The starting design is a 118-residue nanobody (VHH) that sits against a largely helical face of its target, a bacterial P-II family nitrogen regulator.

Target sequence: MNDKRHTDQSIPREACKLITCILPDDGTEKKLIRALRDEMQITRANSTSCLGMGILAEVRTKSGELQLPEPTLIRKVDVVVSESDADELYDYIYEKARIGRPEGGAIWLGALTFASPFTLPVGVPVEEKQ

Starting design: QVQLVQSGGGLVQAGGSLRLSCAASVRLDDLIDIGWYRQAPGKQRELVADIYKSGNTDYADSGKGRFTISRDNAKNTVYLQMNRLKPEDTAVYYCHAHRRGARTSSAWGQGTQVTVSS

In silico complex, binder last:
Amino acid sequence: MNDKRHTDQSIPREACKLITCILPDDGTEKKLIRALRDEMQITRANSTSCLGMGILAEVRTKSGELQLPEPTLIRKVDVVVSESDADELYDYIYEKARIGRPEGGAIWLGALTFASPFTLPVGVPVEEKQ
Amino acid sequence: QVQLVQSGGGLVQAGGSLRLSCAASVRLDDLIDIGWYRQAPGKQRELVADIYKSGNTDYADSGKGRFTISRDNAKNTVYLQMNRLKPEDTAVYYCHAHRRGARTSSAWGQGTQVTVSS
């Protein structure tokens, strides 16, 4: 007969939100990441470059042949944030990255079922332990 | 709500200089950042310069090396020094700031016209 109390260890988890935005490859992403890290002390932010398909526009050559746009480099930024901070940070990113401008990209906010919590840096005292 | 009151601007010949000022209704240390955007006729509004609470700065390439943003915390005021002005710098310049802790966190100044004649 197994004692269920011996398996009380659990992987840390908390409810968090994920903010993701798609930005033009014009330096906006680098400035945003720097502001998040250096000015707001948000360290769960990362970015990647990827190819986005532009809107397929009917652009024709002088001979009338369809000319397709090239795939375009875009930047994707992901930020994991607490539920309590998510709405304020979403608004800040929208404004700071100027997403509402023409061709400014997109932003969305989603729930994460689980995320590991932010923990104190190593060496910071934790007064209360079980 | 943060209020931003701009001053400076006007008409200047190419090669000249102007200094723009933006006074905030709150302490600059209560802002995440404050700086300038500009919008020329027929163009989208673009960043010119931005300064953060930390003192770090961002500059757009178009004014790099010619424009300098600075602040005076005692006066709750930021300045944009624009040197070696060119006709393509002609635009309406808007002060803009983000305040931490507000749901809609930004404010805009009223705008000031800068016109650079050749």

Every structure and every effect on binding described here comes from computation, not experiment. Residues are numbered sequentially along each chain, without an antibody numbering scheme, and belong to the binder unless marked as the target's.

Target Lys96 lies at the centre, forming salt bridges with Asp33 of CDR1 and Asp50 of CDR2 and a hydrogen bond with Tyr52. Further along CDR2, Ser54 and Asn56 hydrogen-bond to target Glu39, and Asp58 pairs with target Arg34. CDR3 follows an acidic helix: His98 rests on target Tyr92, Glu95 and Lys96, Arg103 pairs with target Asp87 and Asp91, and Ser105 and Ser106 hydrogen-bond to target Glu95. The framework meets a target loop at Arg98 and Pro102.

Each step edits the best design so far, called the parent sequence, and is compared with it.

## Step 1: Larger side chains in all three loops

Where p.Ile32Trp/p.Asp58Tyr/p.His98Arg/p.Ser106Arg is made, predicted affinity falls steeply. In the parent sequence, Ile32 lies against target Met40 and Tyr92, while the variant cannot be placed reliably. Added bulk may crowd the helices, and Tyr58 lacks the charge that paired with target Arg34, but the four effects cannot be separated.

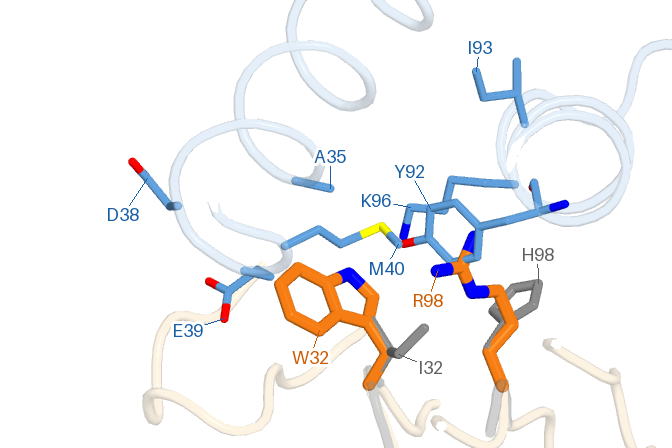
p.His98Arg and p.Ile32Trp overlaid on the parent pose near target Met40, Tyr92 and Lys96, with old side chains gray, new ones orange and target residues blue. Each close-up shows one of several predicted models, with close polar atoms joined by dashes; the text follows the consensus of the predictions, so the two can differ.

## Step 2: Tyrosine at 99

The edit is p.Arg99Tyr, and the modelled hold on the target is far looser. Arg99, in CDR3, has no stable contact with the target, yet the variant yields no dependable pose. The contacts do not explain this result.

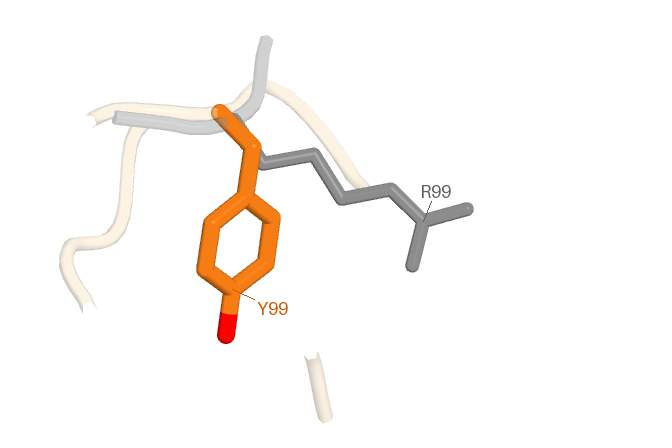
p.Arg99Tyr overlaid on the parent pose, with no target residue close enough to draw.

## Step 3: Isoleucine at 98

Per the model, p.His98Ile probably enhances recognition of the target. Isoleucine lies against target Tyr92, Glu95 and Lys96, just as histidine did, and Thr104 gains a contact with target Asp91. A branched hydrocarbon may fit better against the tyrosine ring and the carbon stems of glutamate and lysine, since even charged residues offer nonpolar surface. This variant becomes the parent sequence.

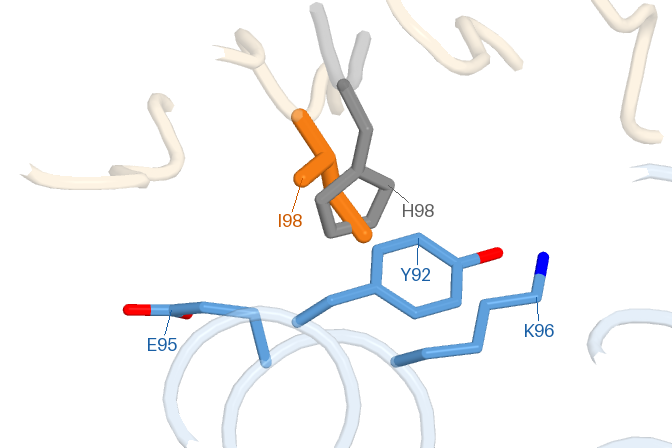
p.His98Ile beside target Tyr92, Glu95 and Lys96.

## Step 4: Arginine at 52

There is reason to expect that p.Tyr52Arg makes binding much weaker. Tyr52 fits against target Ala35, Glu39 and Lys96 and hydrogen-bonds to that lysine; with arginine, no convincing pose emerges. Although arginine could in principle pair with the glutamate, it removes the ring and brings positive charge toward the lysine, which plausibly costs more.

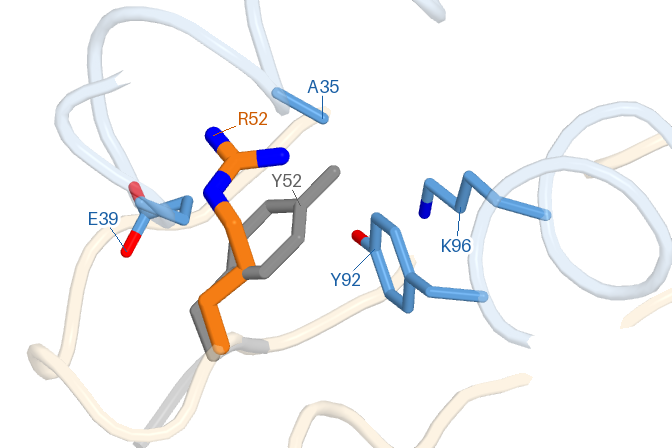
p.Tyr52Arg overlaid on the parent pose near target Ala35, Glu39 and Lys96.

## Step 5: Position 52 and three CDR3 sites

The p.Tyr52Leu/p.Ile98Asn/p.Arg100Pro/p.Ser105Asn variant is predicted to associate far less readily than the parent sequence. Its placement is uncertain, so the old contacts are the only guide. Leucine cannot supply Tyr52's hydrogen bond, and asparagine makes position 98 polar. Proline gives up Arg100's salt bridge with target Glu88 while constraining the backbone. Any of these could contribute.

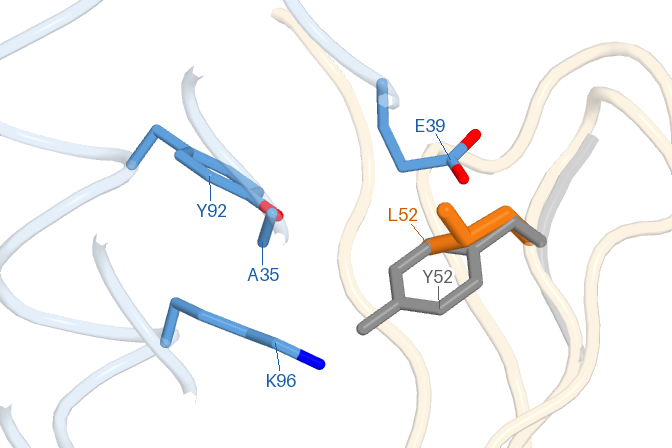
p.Tyr52Leu overlaid on the parent pose near target Ala35, Glu39 and Lys96.

## Step 6: Two serines and two tryptophans

With p.Ile32Ser/p.Asp50Trp/p.Ile98Trp/p.Arg100Ser, computed affinity drops sharply. Asp50 and Ile98 both meet target Lys96, where two tryptophans may be too large. The serines shorten side chains that reached target Tyr92 and Glu88. The model finds no settled arrangement, possibly because crowding coincides with the removal of two salt bridges.

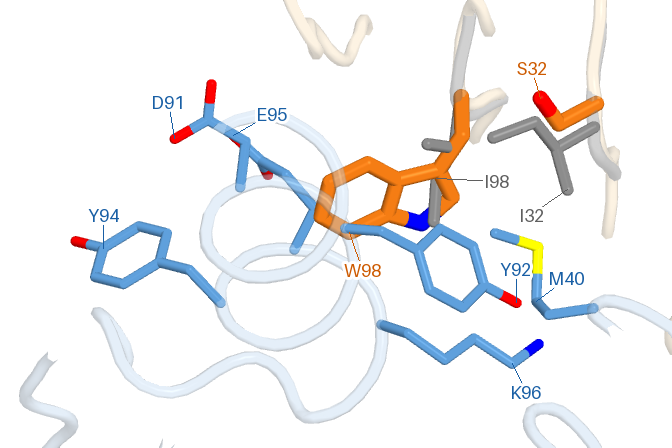
p.Ile98Trp and p.Ile32Ser overlaid on the parent pose near target Met40, Tyr92 and Lys96.

## Step 7: Two acids out, two lysines in

The edits are p.Asp33Tyr/p.Asp50Gln/p.Asn56Lys/p.Thr104Lys, and the predicted hold is much looser. Both acids that paired with target Lys96 are gone. The new lysines replace residues touching target Glu39 and Asp91, which looks complementary, but no trustworthy pose supports such pairing. Leaving the target lysine without its countercharges is a likely cost.

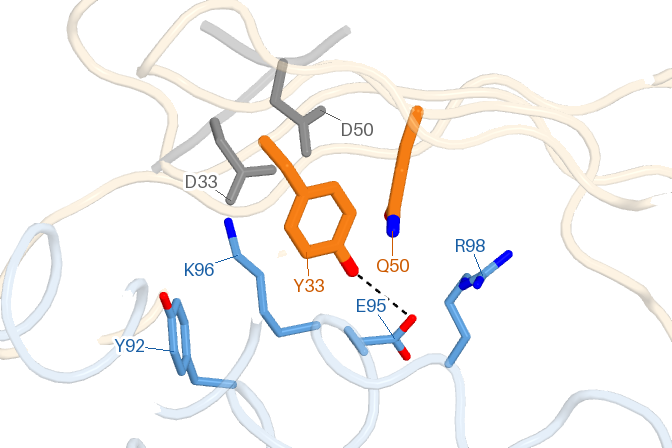
p.Asp33Tyr and p.Asp50Gln beside target Tyr92, Glu95, Lys96 and Arg98.

## Step 8: Positions 33, 52, 98 and 105

According to the model, p.Asp33Trp/p.Tyr52His/p.Ile98Val/p.Ser105Ala probably impairs recognition severely. Ser105 only grazes target Glu95, but the other three original residues all engage target Lys96. Removing one charge and shrinking two packing side chains may dismantle that site, though the variant's own contacts remain unresolved.

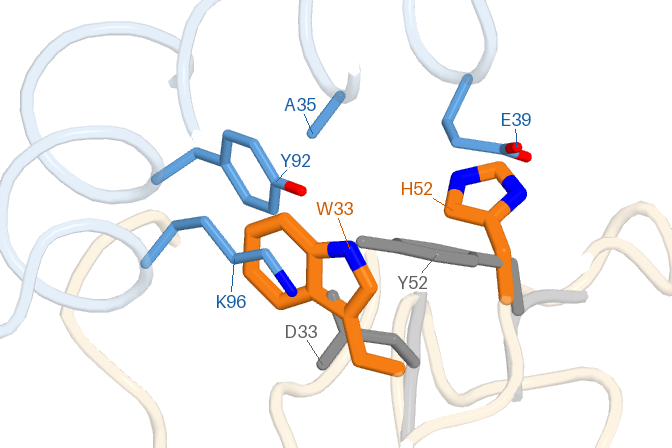
p.Tyr52His and p.Asp33Trp overlaid on the parent pose near target Glu39, Tyr92 and Lys96.

## Step 9: Four aromatic residues

Binding is expected to be far weaker with p.Asp50Tyr/p.Ile98Trp/p.Arg100Tyr/p.Ser105Tyr. Aromatic rings can bury considerable surface, but they cannot reproduce the salt bridges from Asp50 to target Lys96 and from Arg100 to target Glu88. With no clear pose to inspect, lost charge pairing and excess bulk are both plausible causes.

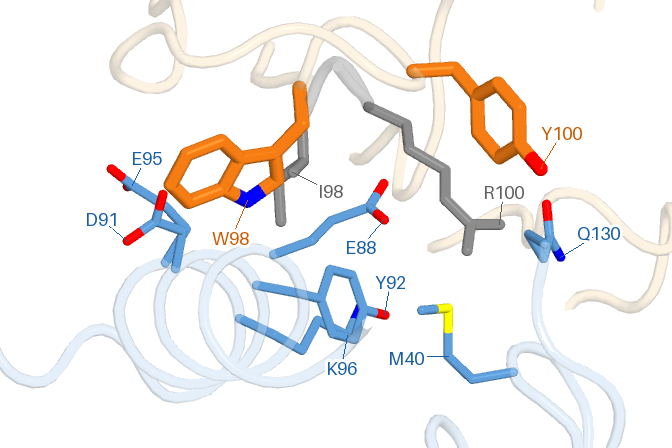
p.Ile98Trp and p.Arg100Tyr overlaid on the parent pose near target Glu88, Tyr92 and Lys96.

## Step 10: Arginine, lysine and two histidines

The p.Asp33Arg/p.Asn56His/p.Gly101His/p.Thr104Lys variant associates much less readily in the model. Asp33 hydrogen-bonds to target Tyr92 and pairs with target Lys96, so arginine there could turn attraction into repulsion. The other edits alter residues next to target Glu39, Glu88 and Asp91, and no firm pose results. Even on an acidic surface, the nearest partner may be positive.

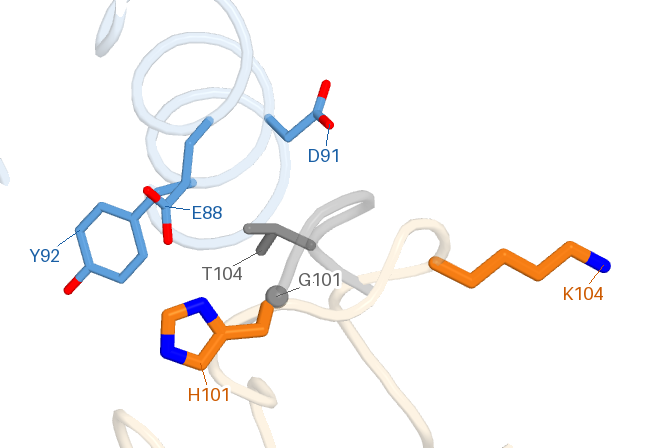
p.Gly101His and p.Thr104Lys overlaid on the parent pose near target Glu88, Asp91 and Tyr92.

## Step 11: Adjacent pairs in CDR1 and CDR3

Where p.Ile32Glu/p.Asp33Glu/p.Thr104Phe/p.Ser105Thr is made, predicted affinity climbs. Thr104 touched only target Asp91, whereas Phe104 spreads across target Met40, Glu88, Asp91 and Tyr92. Glu33 keeps the salt bridge to target Lys96 and also leans on it, while Arg103 regains a salt bridge with target Asp91.

In exchange, positions 32 and 98 lose contact with target Tyr92, and Glu32 only brushes target Met40. Thr105, like the serine, skims target Glu95. The phenylalanine's broad packing is an attractive explanation, although no variant isolates it. All four edits enter the parent sequence.

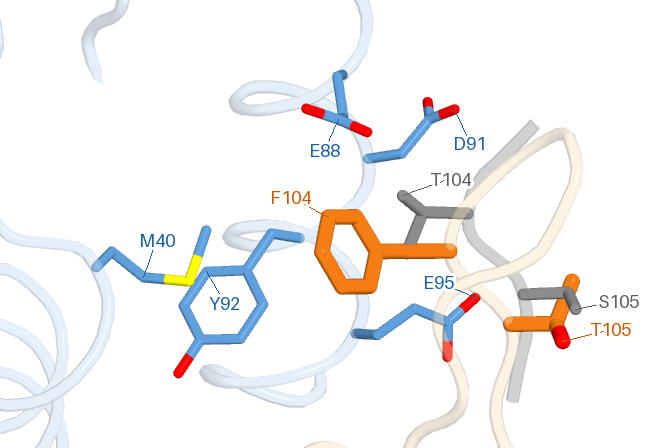
p.Thr104Phe and p.Ser105Thr beside target Met40, Glu88, Asp91, Tyr92 and Glu95.

## Step 12: CDR2 charges and tyrosine at 106

The edits are p.Ser54Glu/p.Thr57Arg/p.Tyr59Lys/p.Ser106Tyr, and the computed hold is far looser. Thr57 and Tyr59 have little contact to lose, but Ser54 and Ser106 hydrogen-bond to target Glu39 and Glu95, respectively. Glu54 would face a like charge, and Tyr106 may not fit where serine did. No reliable pose is available to check either idea.

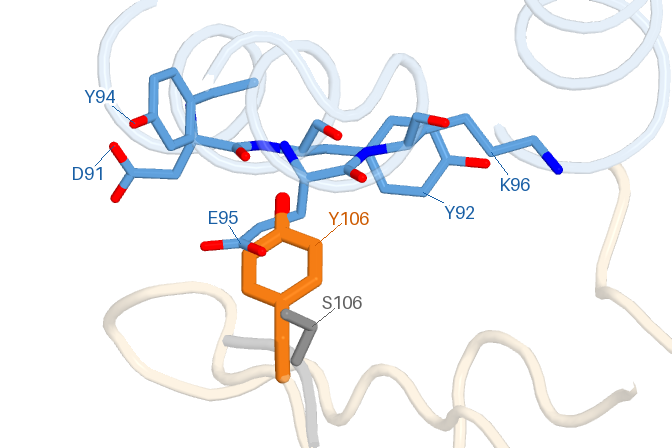
p.Ser106Tyr overlaid on the parent pose near target Asp91, Tyr94 and Glu95.

## Step 13: Three charged sites and position 59

Per the model, p.Glu33Ile/p.Asp58Arg/p.Tyr59Gln/p.Arg103Lys probably impairs recognition greatly. Ile33 cannot form a salt bridge with target Lys96, and Arg58 reverses the charge facing target Arg34. These seem likelier causes than Lys103, which keeps a positive charge for target Asp91, but the variant's placement is too uncertain to tell.

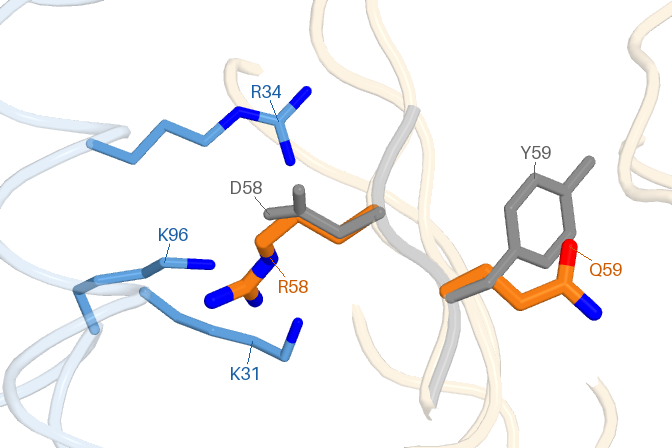
p.Asp58Arg and p.Tyr59Gln overlaid on the parent pose near target Lys31, Arg34 and Lys96.

## Step 14: Four edits within CDR2

There is reason to expect much weaker binding from p.Tyr52Gly/p.Asn56Tyr/p.Asp58Asn/p.Tyr59His. Glycine removes the ring spanning target Ala35, Glu39 and Lys96. Tyr56 replaces a hydrogen-bond partner of target Glu39, and Asn58 neutralizes the partner of target Arg34. Disturbing so much of one loop may be why no definite pose is found.

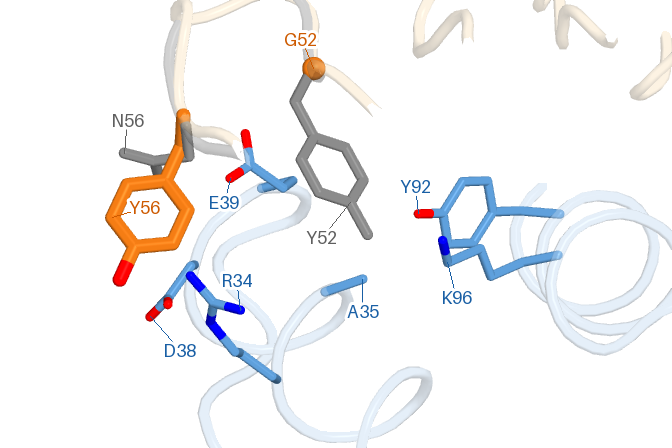
p.Asn56Tyr and p.Tyr52Gly overlaid on the parent pose near target Arg34, Ala35, Glu39 and Lys96.

## Step 15: Positions 50, 54, 59 and 98

The p.Asp50Glu/p.Ser54Ala/p.Tyr59Thr/p.Ile98Leu variant is predicted to associate far less readily. Glu50 lengthens the acid facing target Lys96, Ala54 lacks the hydroxyl that bonded to target Glu39, and Leu98 shifts a branch beside target Glu95 and Lys96. Tyr59 had only a glancing contact with target Lys31. These mostly modest edits leave no secure pose, suggesting that geometry matters alongside chemical class.

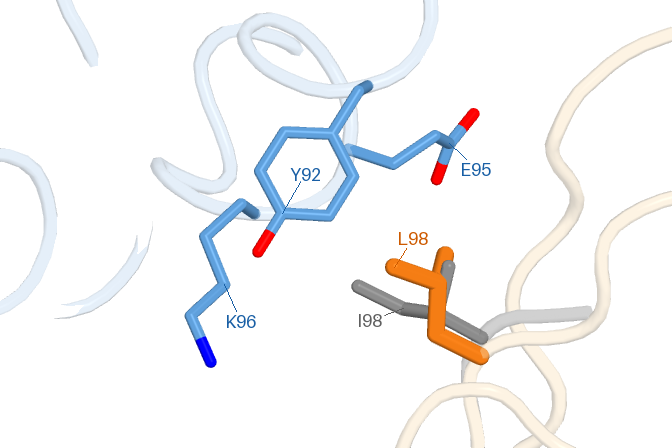
p.Ile98Leu beside target Tyr92, Glu95 and Lys96.

## Step 16: Positions 33, 99, 100 and 102

With p.Glu33Asp/p.Arg99Tyr/p.Arg100Lys/p.Ala102Arg, modelled affinity rises. Asp33 retains the salt bridge to target Lys96 without glutamate's extra packing. Lys100 keeps the bridge to target Glu88 and now also lies against it, and Arg103 adds packing with target Asp91. Positions 99 and 102 make no lasting target contact before or after.

Closer CDR3 packing may account for the gain, though no single edit can be credited. Tyr99, strongly unfavorable alone in step 2, is accommodated here, so its effect appears to depend on the surrounding sequence. All four edits carry forward.

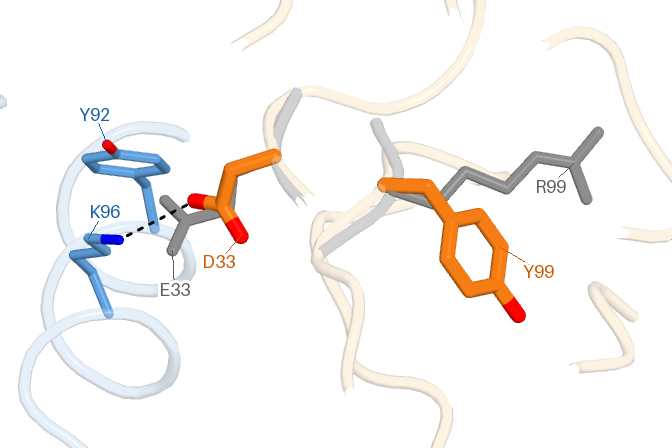
p.Glu33Asp and p.Arg99Tyr shown with target Tyr92 and Lys96.

## Step 17: Position 33 and a CDR3 stretch

The edits are p.Asp33Gly/p.Arg103Gly/p.Phe104Tyr/p.Thr105Glu, and the expected hold is much looser. The glycines remove salt bridges to target Lys96 and Asp91 and may make the loops more flexible. Tyr104 adds a hydroxyl to a well-packed ring, and Glu105 brings an acid near target Glu95. The variant cannot be positioned with confidence, and each edit remains a suspect.

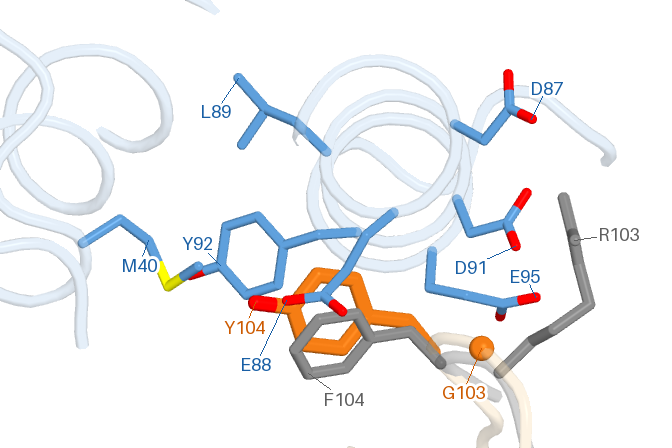
p.Phe104Tyr and p.Arg103Gly overlaid on the parent pose near target Met40, Glu88, Asp91 and Tyr92.

## Step 18: Arginine at 100

Per the model, p.Lys100Arg probably leaves recognition about the same. Arginine preserves the salt bridge to target Glu88 but loses lysine's packing against it. This suggests that the charge matters more than that packing, and that Lys100 alone is unlikely to explain step 16. The parent sequence keeps lysine.

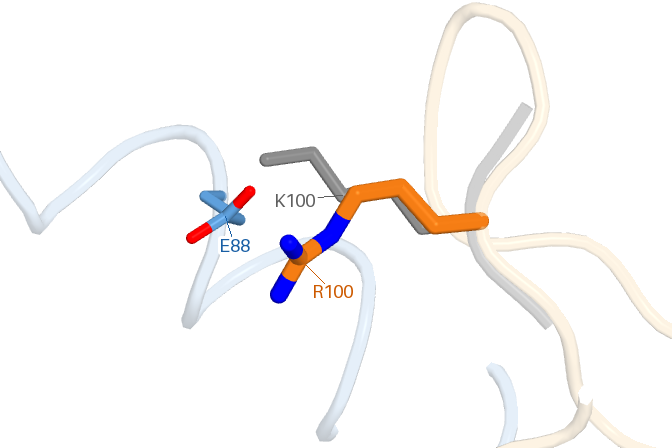
p.Lys100Arg beside target Glu88.

## The resulting design

The best design is the one from step 16, predicted to bind far better than the start. Its net edits are p.Ile32Glu/p.His98Ile/p.Arg99Tyr/p.Arg100Lys/p.Ala102Arg/p.Thr104Phe/p.Ser105Thr, and its interface is modelled with confidence.

Final sequence: QVQLVQSGGGLVQAGGSLRLSCAASVRLDDLEDIGWYRQAPGKQRELVADIYKSGNTDYADSGKGRFTISRDNAKNTVYLQMNRLKPEDTAVYYCHAIYKGRRFTSAWGQGTQVTVSS

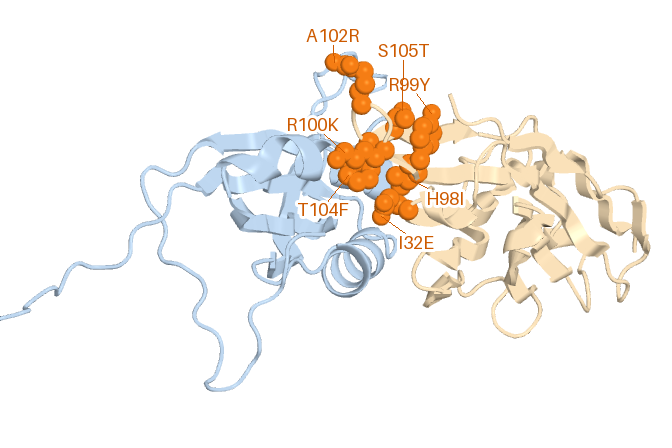
The final complex, with the target pale blue, the binder pale orange and side chains that differ from the start as orange spheres.

## What this target wants

The predictions favor a binder that surrounds target Lys96 with an acid at 33 (aspartate or glutamate), aspartate at 50, tyrosine at 52 and isoleucine at 98. Single edits support the choices at 52 and 98, while the acids are inferred from contacts and combined edits. The favored designs also keep small polar Ser54 and Asn56 for target Glu39, and acidic Asp58 for target Arg34.

Along the acidic helix, the predictions favor lysine or arginine at 100 for target Glu88, Arg103 for target Asp91, Ser106 for target Glu95, and a phenylalanine at 104 that reaches target Met40 and Tyr92. Unedited framework residues complete the interface: Tyr37 and Trp108 on target Arg98, Gln44 on target Pro102, and Leu47 on target Lys31.

The predictions disfavor edit sets that remove or reverse paired charges, replace Tyr52, or put large side chains at 50 and 98. Most of these edits came in groups, so they caution against combinations more firmly than against any one residue.